Designing a minibinder against CGI121

The target is the EKC/KEOPS complex subunit CGI121 from Coccidioides immitis: MSLIETHHLSYLPESHPVHVALYRDLQNASFLREQLLAGNTEFEYAFIDASMIFSRNHIFAAIFRAVRDYINNRLKSKNVHSEIVFSLGGSNNIADAFRRFGISESTRDLLVVKVSTAPEITHESVSKHLEHNIKALPCPFTEESLASMTDRARLRKVYKFGSVGADTFKRLDEVEQGKNGSETTKEAARKHIDMLLMGAIAIRGAT

The starting binder has 64 residues: VPQWEVEVLLSFLRKIDNAFERGLRRLGGNGNLAARRRPEEKRERYKARLRLMFELLLDDEDDR

Folding the sequences together gives this model.
């Protein structure tokens, strides 16, 4: 059974499902970056450094905005996949978004997103292509896997949430280290961070 | 709905309004209803996106 997930997101057309795969121990980051820089359309994916993804909601917010901008002809970058990477950035600078969230030479945990922009792009075709081209260990796309990968300090610095965000991340770290019955507090702290991230993604470009 | 969730939503809605108020001032938009229509359509588009993204958060939460 494939570990790739295919999603028909609410409020997006059924003709544009989204395929998501998570990997650890990536061995061929340089090869994948070279394909993107060369403009090789066979490798048109969003290749994302998973250390910069906090949660499933975090990446789905970026996907949602990018696909909505795609279907409404509002892309700022070259395609819907580069737009996902751009949308993760909290600023209007496309190059900064790629530098901060995109695959780099040092990427070891990789999140891959493919949007079905044509009917031949399917769960099966994406699964087969990734199996042949990604030299990494497949990983279940779960909150637990992401939590083991996320660089929270860097993420907080990049998004610049101020003291409220810093306090919320600190609270989450403390609850995760503690043994008290704080599962409700942990869920609330995680949801608060999700809302801050999703809000930042939603409002980028309002100015 | 917890008070802190409302406060987060209202904070982002205010940021949207502040950004478009600055844009309206650049247009000289105080008496020109036609020139204000496109910025207000963009304002409403951004608010709708924010609300839909927060709805996705609720729809994607699945306690097991």
């Amino acid at each position: 059974m494939s570990l790739i997930e295919t999603h028909h997101l609410s409020y997006l057309p059924e003709s544009h499902p989204v395929h998501v795969a998570l990997y650890r121990d990536l061995q061929n980051a340089s090869f994948l970056r070279e394909q993107l820089l060369a403009g090789n359309t066979e490798f048109e994916y969003a290749f994302i450094d998973a250390s910069m993804i906090f949660s499933r909601n975090h990446i789905f917010a970026a996907i949602f905005r990018a696909v909505r901008d795609y279907i409404n002809n509002r892309l700022k970058s070259k395609n819907v996949h580069s737009e996902i990477v751009f949308s993760l950035g909290g600023s209007n600078n496309i190059a900064d978004a790629f530098r901060r969230f995109g695959i780099s030479e040092s990427t070891r945990d990789l999140l891959v997103v493919k949007v079905s922009t044509a009917p031949e792009i399917t769960h099966e075709s994406v699964s087969k292509h990734l199996e042949h081209n990604i030299k990494a260990l497949p990983c279940p796309f779960t909150e637990e896997s992401l939590a083991s990968m996320t660089d929270r300090a860097r993420l907080r610095k990049v998004y610049k949430f101020g003291s409220v965000g810093a306090d919320t991340f600190k609270r989450l770290d403390e609850v995760e280290q503690g043994k008290n019955g704080s599962e409700t507090t942990k869920e609330a702290a995680r949801k608060h961070i999700d809302m801050l991230l999703m809000g930042a993604i939603a409002i980028r470009g309002a100015t | 709905v917890p008070q802190w969730e409302v406060e987060v939503l209202l904070s982002f809605l205010r940021k949207i309004d502040n950004a478009f108020e600055r844009g309206l001032r650049r247009l000289g938009g105080n008496g020109n209803l036609a020139a204000r229509r496109r910025p207000e359509e963009k304002r409403e588009r951004y608010k709708a996106r924010l609300r839909l993204m927060f709805e996705l958060l609720l729809d994607d939460e699945d306690d097991r």

The site is a largely hydrophobic, helical surface. One side carries target Met195, Met198, Ala202 and Ile203, and the other carries target Phe60 and Phe64, near Tyr11 in a loop. The binder lays two helices across it, the first along target Met195 to Ile203 and the second touching both sides. All structures and binding changes here are computed by a model, not measured in the lab.

Each round edits the best design so far, called the parent. Residues belong to the binder unless marked as the target's.

1. The edits are Trp4 to Ile and Leu57 to Gln. Trp4, in the first helix, rests on target Ala188, Lys191, His192 and Met195. Leu57, in the second, meets target Asn57, Lys191, Asp194, Met195 and Met198. The result is a large predicted loss, and the model cannot place the binder reliably. A smaller side chain and a polar one probably leave the target methionines poorly covered.

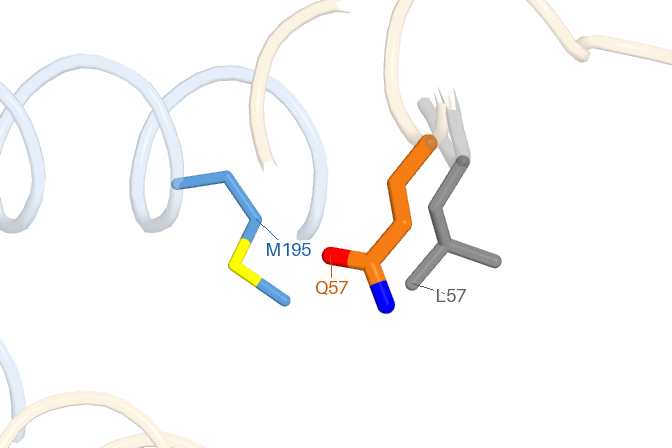
Leu57 to Gln near target Met195, with the parent overlaid on the new pose (old side chain gray, new orange, target residues blue). Dashes in these pictures mark polar contacts in a single prediction; a bond that most other predictions lack is treated as absent in the text.

2. Met53 to Leu comes with Leu57 to Lys. Met53 sits among target Ala61, Phe64, Arg65 and Ala202, and Leu57 covers the two methionines. This variant is predicted to bind far more weakly, and its placement is uncertain. A charge on a hydrophobic patch may be responsible, though branched leucine could also fit poorly where flexible methionine lay.

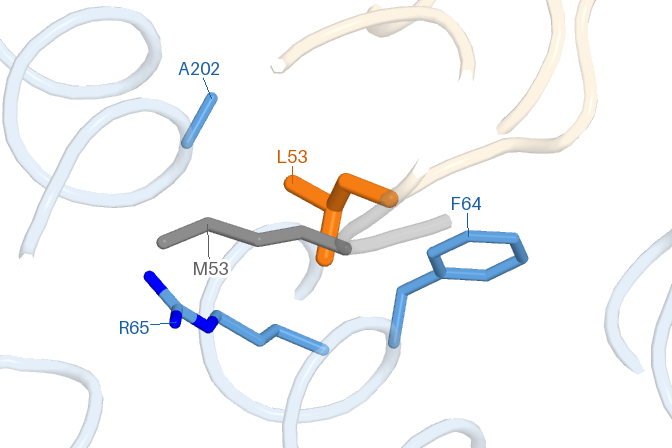
Met53 to Leu among target Phe64, Arg65 and Ala202, with the parent overlaid on the new pose.

3. Gly23 to Glu alters a first-helix position with no lasting target contact, while Leu56 to Val shortens a side chain lying on target Phe64. Predicted binding is slightly improved, and this becomes the parent. Glu23 stays clear of the target, and Val56 meets target Ser10 and Tyr11. Valine may suit that loop, or replacing glycine may steady the helix.

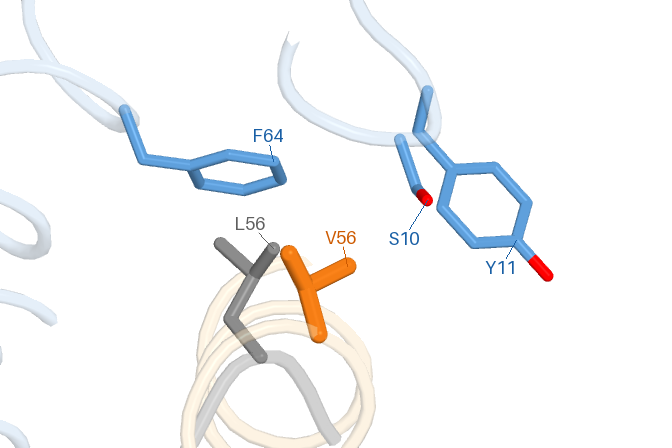
Leu56 to Val with target Ser10, Tyr11 and Phe64.

4. The second helix takes Phe54 to Tyr, Glu55 to Arg and Leu58 to Phe. Phe54 and Leu58 both touch target Met195 and Met198, and Glu55 hydrogen-bonds to target Tyr11. There is a slight predicted gain, and all three carry forward. Tyr54 stays on the methionines, Arg55 both bonds to and leans on target Tyr11, and Phe58 also reaches target Asp194. The larger side chains plausibly cover more surface.

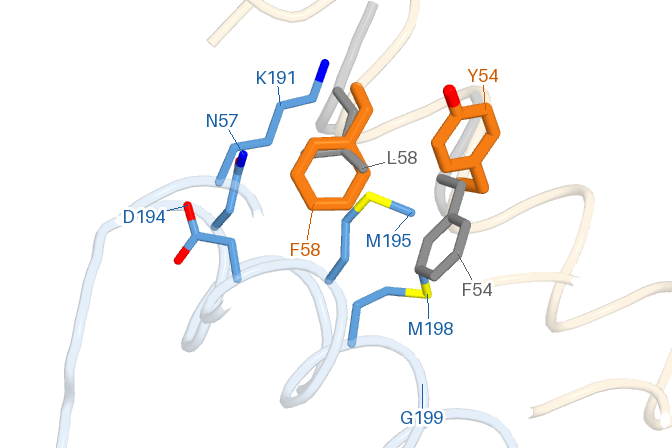
Leu58 to Phe and Phe54 to Tyr around target Lys191, Asp194, Met195 and Met198.

5. Next come Ile16 to Val, on target Ile203, and Tyr54 to Phe, on target Met195 and Met198. The pair is predicted to impair binding, so the parent stays. Both residues keep their partners, but Leu9 leaves target Met195 and Leu57 leaves target Asn57. A subtle shift in packing could be the cause.

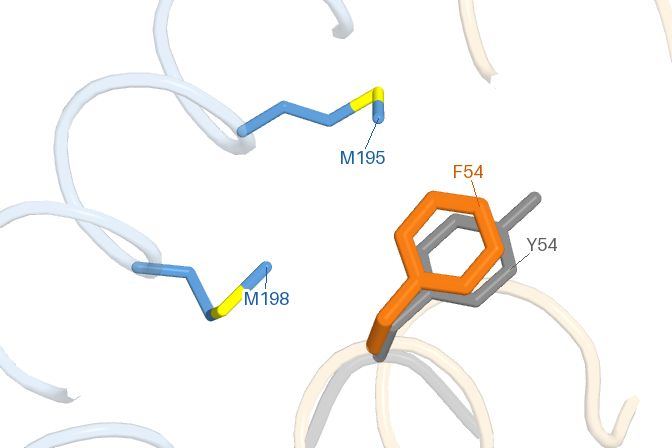
Tyr54 to Phe beside target Met195 and Met198.

6. This round combines Ile16 to Val, Leu50 to Val and Arg55 to Lys. Ile16 touches target Ile203, Leu50 lies on target Met198 and Ala202, and Arg55 bonds to target Tyr11. Predicted binding is essentially unchanged, and the edits are dropped. Val50 only grazes the target and Lys55 loses the hydrogen bond. A new salt bridge from Asp62 to target Lys191 may compensate.

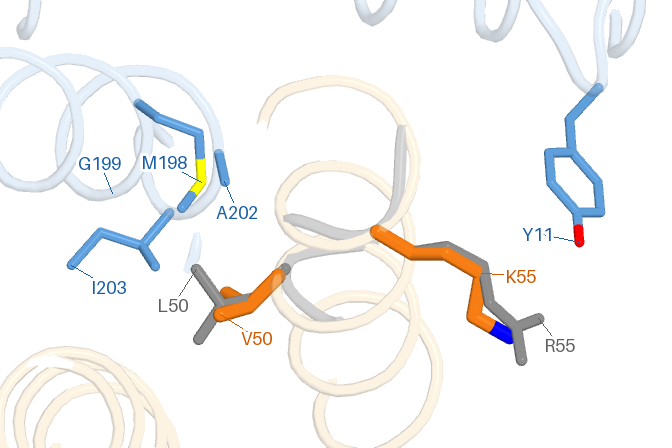
Leu50 to Val and Arg55 to Lys with target Tyr11, Met198, Ala202 and Ile203.

7. Arg55 to Tyr is paired with Arg64 to Gln. Arg55 engages target Tyr11, while Arg64, ending the binder's tail, touches target Leu9 and Phe60 and hydrogen-bonds to target Asn57. By the model, the variant is about as likely to bind as the parent, which is retained. Neither new residue holds a steady contact, suggesting that these arginines' interactions are dispensable.

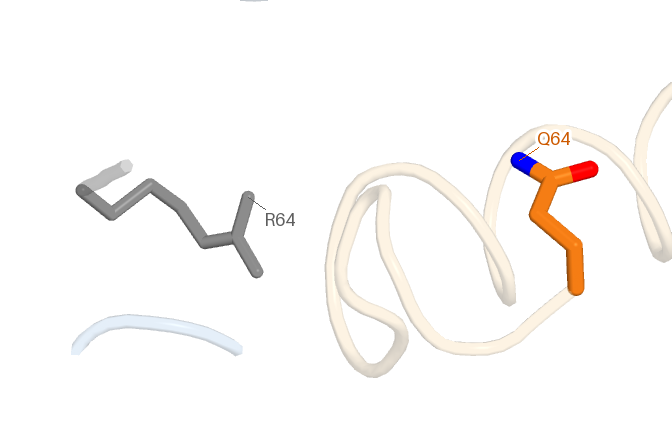
Arg64 to Gln, with the parent overlaid on the new pose.

8. The edits are Ile16 to Val, Leu52 to Tyr and Glu61 to Gln. Ile16 meets target Ile203, Leu52 nestles against target Tyr11 and Phe64, and Glu61 has no regular partner. Predicted binding is sharply reduced, and no dependable complex emerges. Tyrosine may be too bulky beside the two target rings, although the three edits cannot be separated.

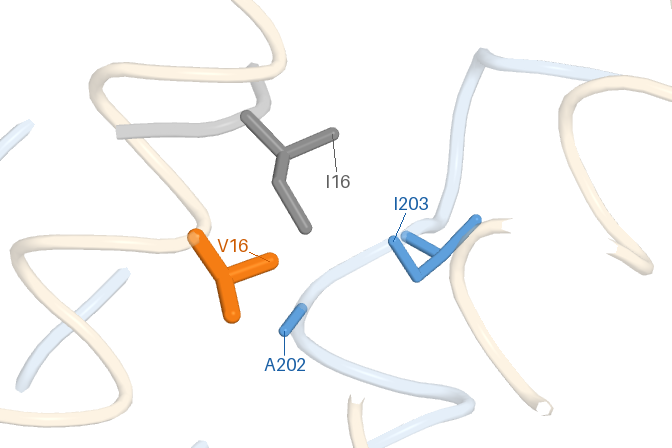
Ile16 to Val near target Ala202 and Ile203, with the parent overlaid on the new pose.

9. Leu50 to Val, Tyr54 to Phe and Arg64 to Gln are combined. The first two positions share target Met198, and Arg64 reaches target Leu9, Asn57 and Phe60. A predicted loss follows, leaving the parent in place. Val50 makes only glancing contact, Phe54 keeps both methionines and Gln64 disengages. Because the other two edits appeared in neutral rounds, suspicion falls on removing the Tyr54 hydroxyl, as also happened in round 5.

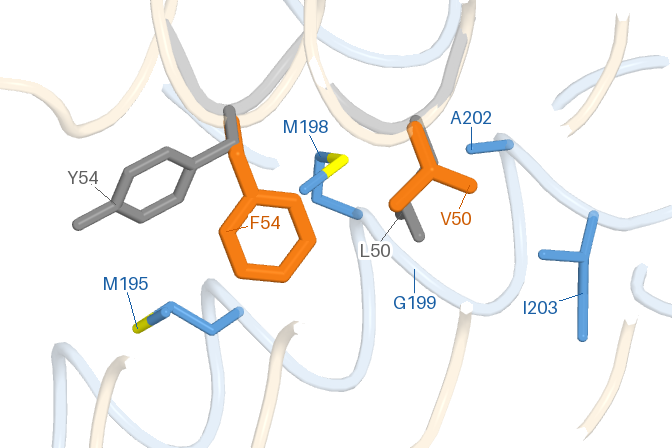
Leu50 to Val and Tyr54 to Phe along target Met195, Met198, Gly199, Ala202 and Ile203.

10. Tyr54 to Trp enlarges the ring on the target methionines, and Arg64 to Asp reverses the charge beside target Asn57 and Phe60. The model predicts little change in binding, and neither edit is kept. Trp54 holds both methionines, Asp64 has no steady partner, and Asp60 gains a salt bridge to target Lys191. Position 54 may prefer an aromatic side chain larger or more polar than phenylalanine.

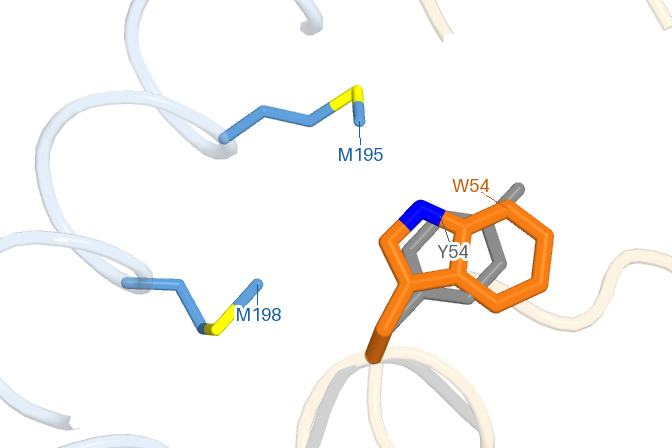
Tyr54 to Trp against target Met195 and Met198.

11. Ile16 to Val, on target Ile203, now accompanies Pro39 to Val, a second-helix position outside the interface. The variant is predicted to bind slightly more tightly and becomes the parent. Val16 keeps its partner and Phe20 gains target Ala206, while Lys42 and Arg55 lose hydrogen bonds. These contacts do not clearly explain the result. Val39 remains off the target, but removing proline may help its helix.

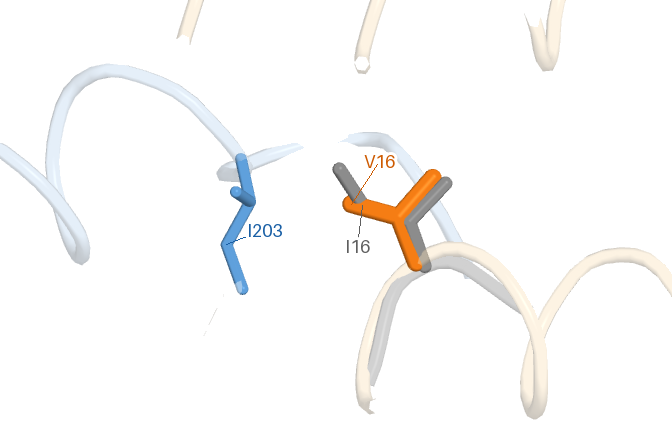
Ile16 to Val beside target Ile203.

12. Leu57 to Phe comes with Asp60 to Val. In this parent, Leu57 touches target Asn57, Phe60, Ala61 and Met198, and Asp60 brushes target Ser10. Together they are predicted to improve binding slightly, and both carry forward. Phe57 lies against target Phe60, Phe64 and Met198, while Val60 only skims target Met195. Tyr54 now hydrogen-bonds to that methionine's backbone, and Arg55 regains its bond to target Tyr11. Packing among aromatic rings is a likely contributor.

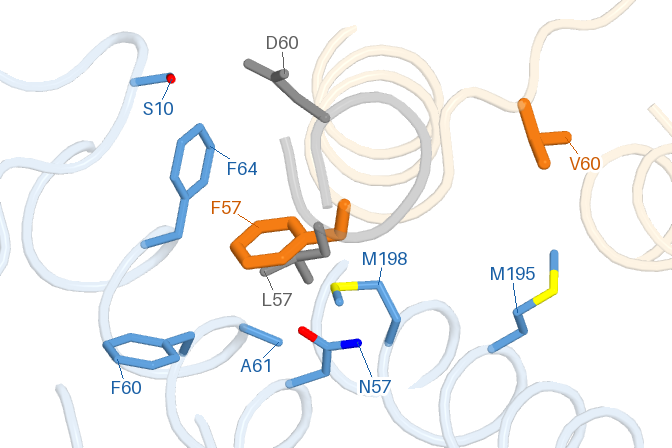
Leu57 to Phe and Asp60 to Val with target Ser10, Phe60, Phe64, Met195 and Met198.

13. The first helix takes Trp4 to Phe and Ala19 to Met. Trp4 rests on target His192 and Met195, and Ala19 just reaches target Ala206 and Thr207. Predicted binding stays about level, so the parent stands. Phe4 keeps only target His192, while Met19 settles on target Thr207. The effects may cancel, or both may be small.

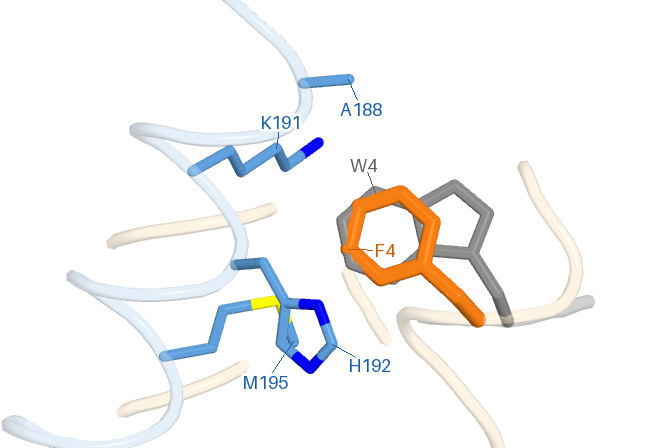
Trp4 to Phe near target Ala188, Lys191, His192 and Met195.

14. The edits are Trp4 to Val, Phe12 to Ala and Tyr54 to Phe. Trp4 touches target His192 and Met195, Phe12 covers target Leu196, Gly199 and Ile203, and Tyr54 bonds to the backbone of target Met195. The variant is slightly less likely to bind, by the model, and is set aside. Val4 retains only target His192, Ala12 scarcely reaches target Ile203, and Phe54 cannot make the hydrogen bond. Each could contribute, with a new contact from Val8 to target Leu196 perhaps softening the loss.

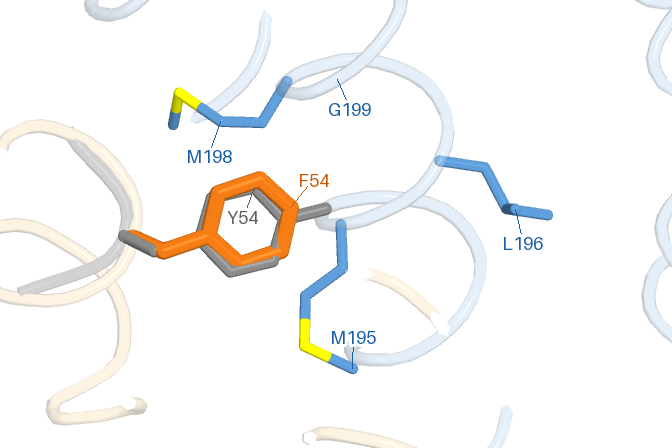
Tyr54 to Phe with target Met195, Leu196, Met198 and Gly199.

The best design comes from round 12 and is predicted to bind far more tightly than the start. It carries Ile16 to Val, Gly23 to Glu, Pro39 to Val, Phe54 to Tyr, Glu55 to Arg, Leu56 to Val, Leu57 to Phe, Leu58 to Phe and Asp60 to Val.

Its sequence is: VPQWEVEVLLSFLRKVDNAFERELRRLGGNGNLAARRRVEEKRERYKARLRLMYRVFFDVEDDR

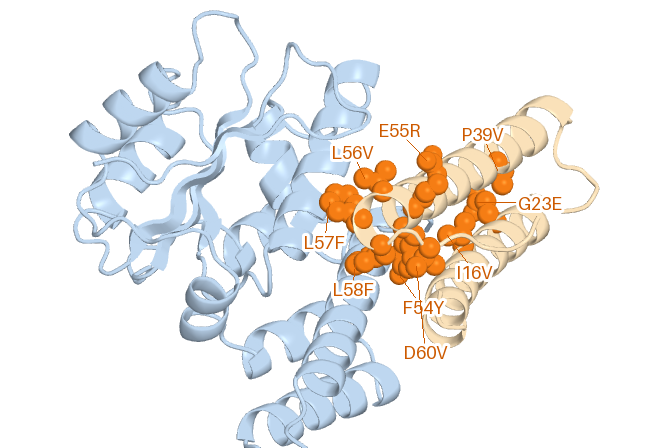
The final complex, with the target pale blue, the binder pale orange and side chains that differ from the start as orange spheres.

Against this target, the predictions favor a hydrophobic, aromatic-rich face on the second helix. Phe57 meets target Phe60 and Phe64, Tyr54 and Phe58 cover target Met195 and Met198, and Leu52, Met53 and Val56 line the region around target Tyr11 and Phe64. On the first helix, Trp4, Val8, Phe12 and Val16 supply nonpolar cover from target His192 to Ile203, with some tolerance for smaller residues.

Polar contacts complete the modelled interface. Glu5 pairs with target Lys191, Arg49 pairs with target Asp69, and Tyr46 bonds to the backbone of target Arg204 and Gly205, though no round tests these positions.

The predictions argue against polar or charged residues at binder position 57, a bulky ring at 52, and phenylalanine in place of tyrosine at 54. Each warning is an inference, since every round changes several residues at once.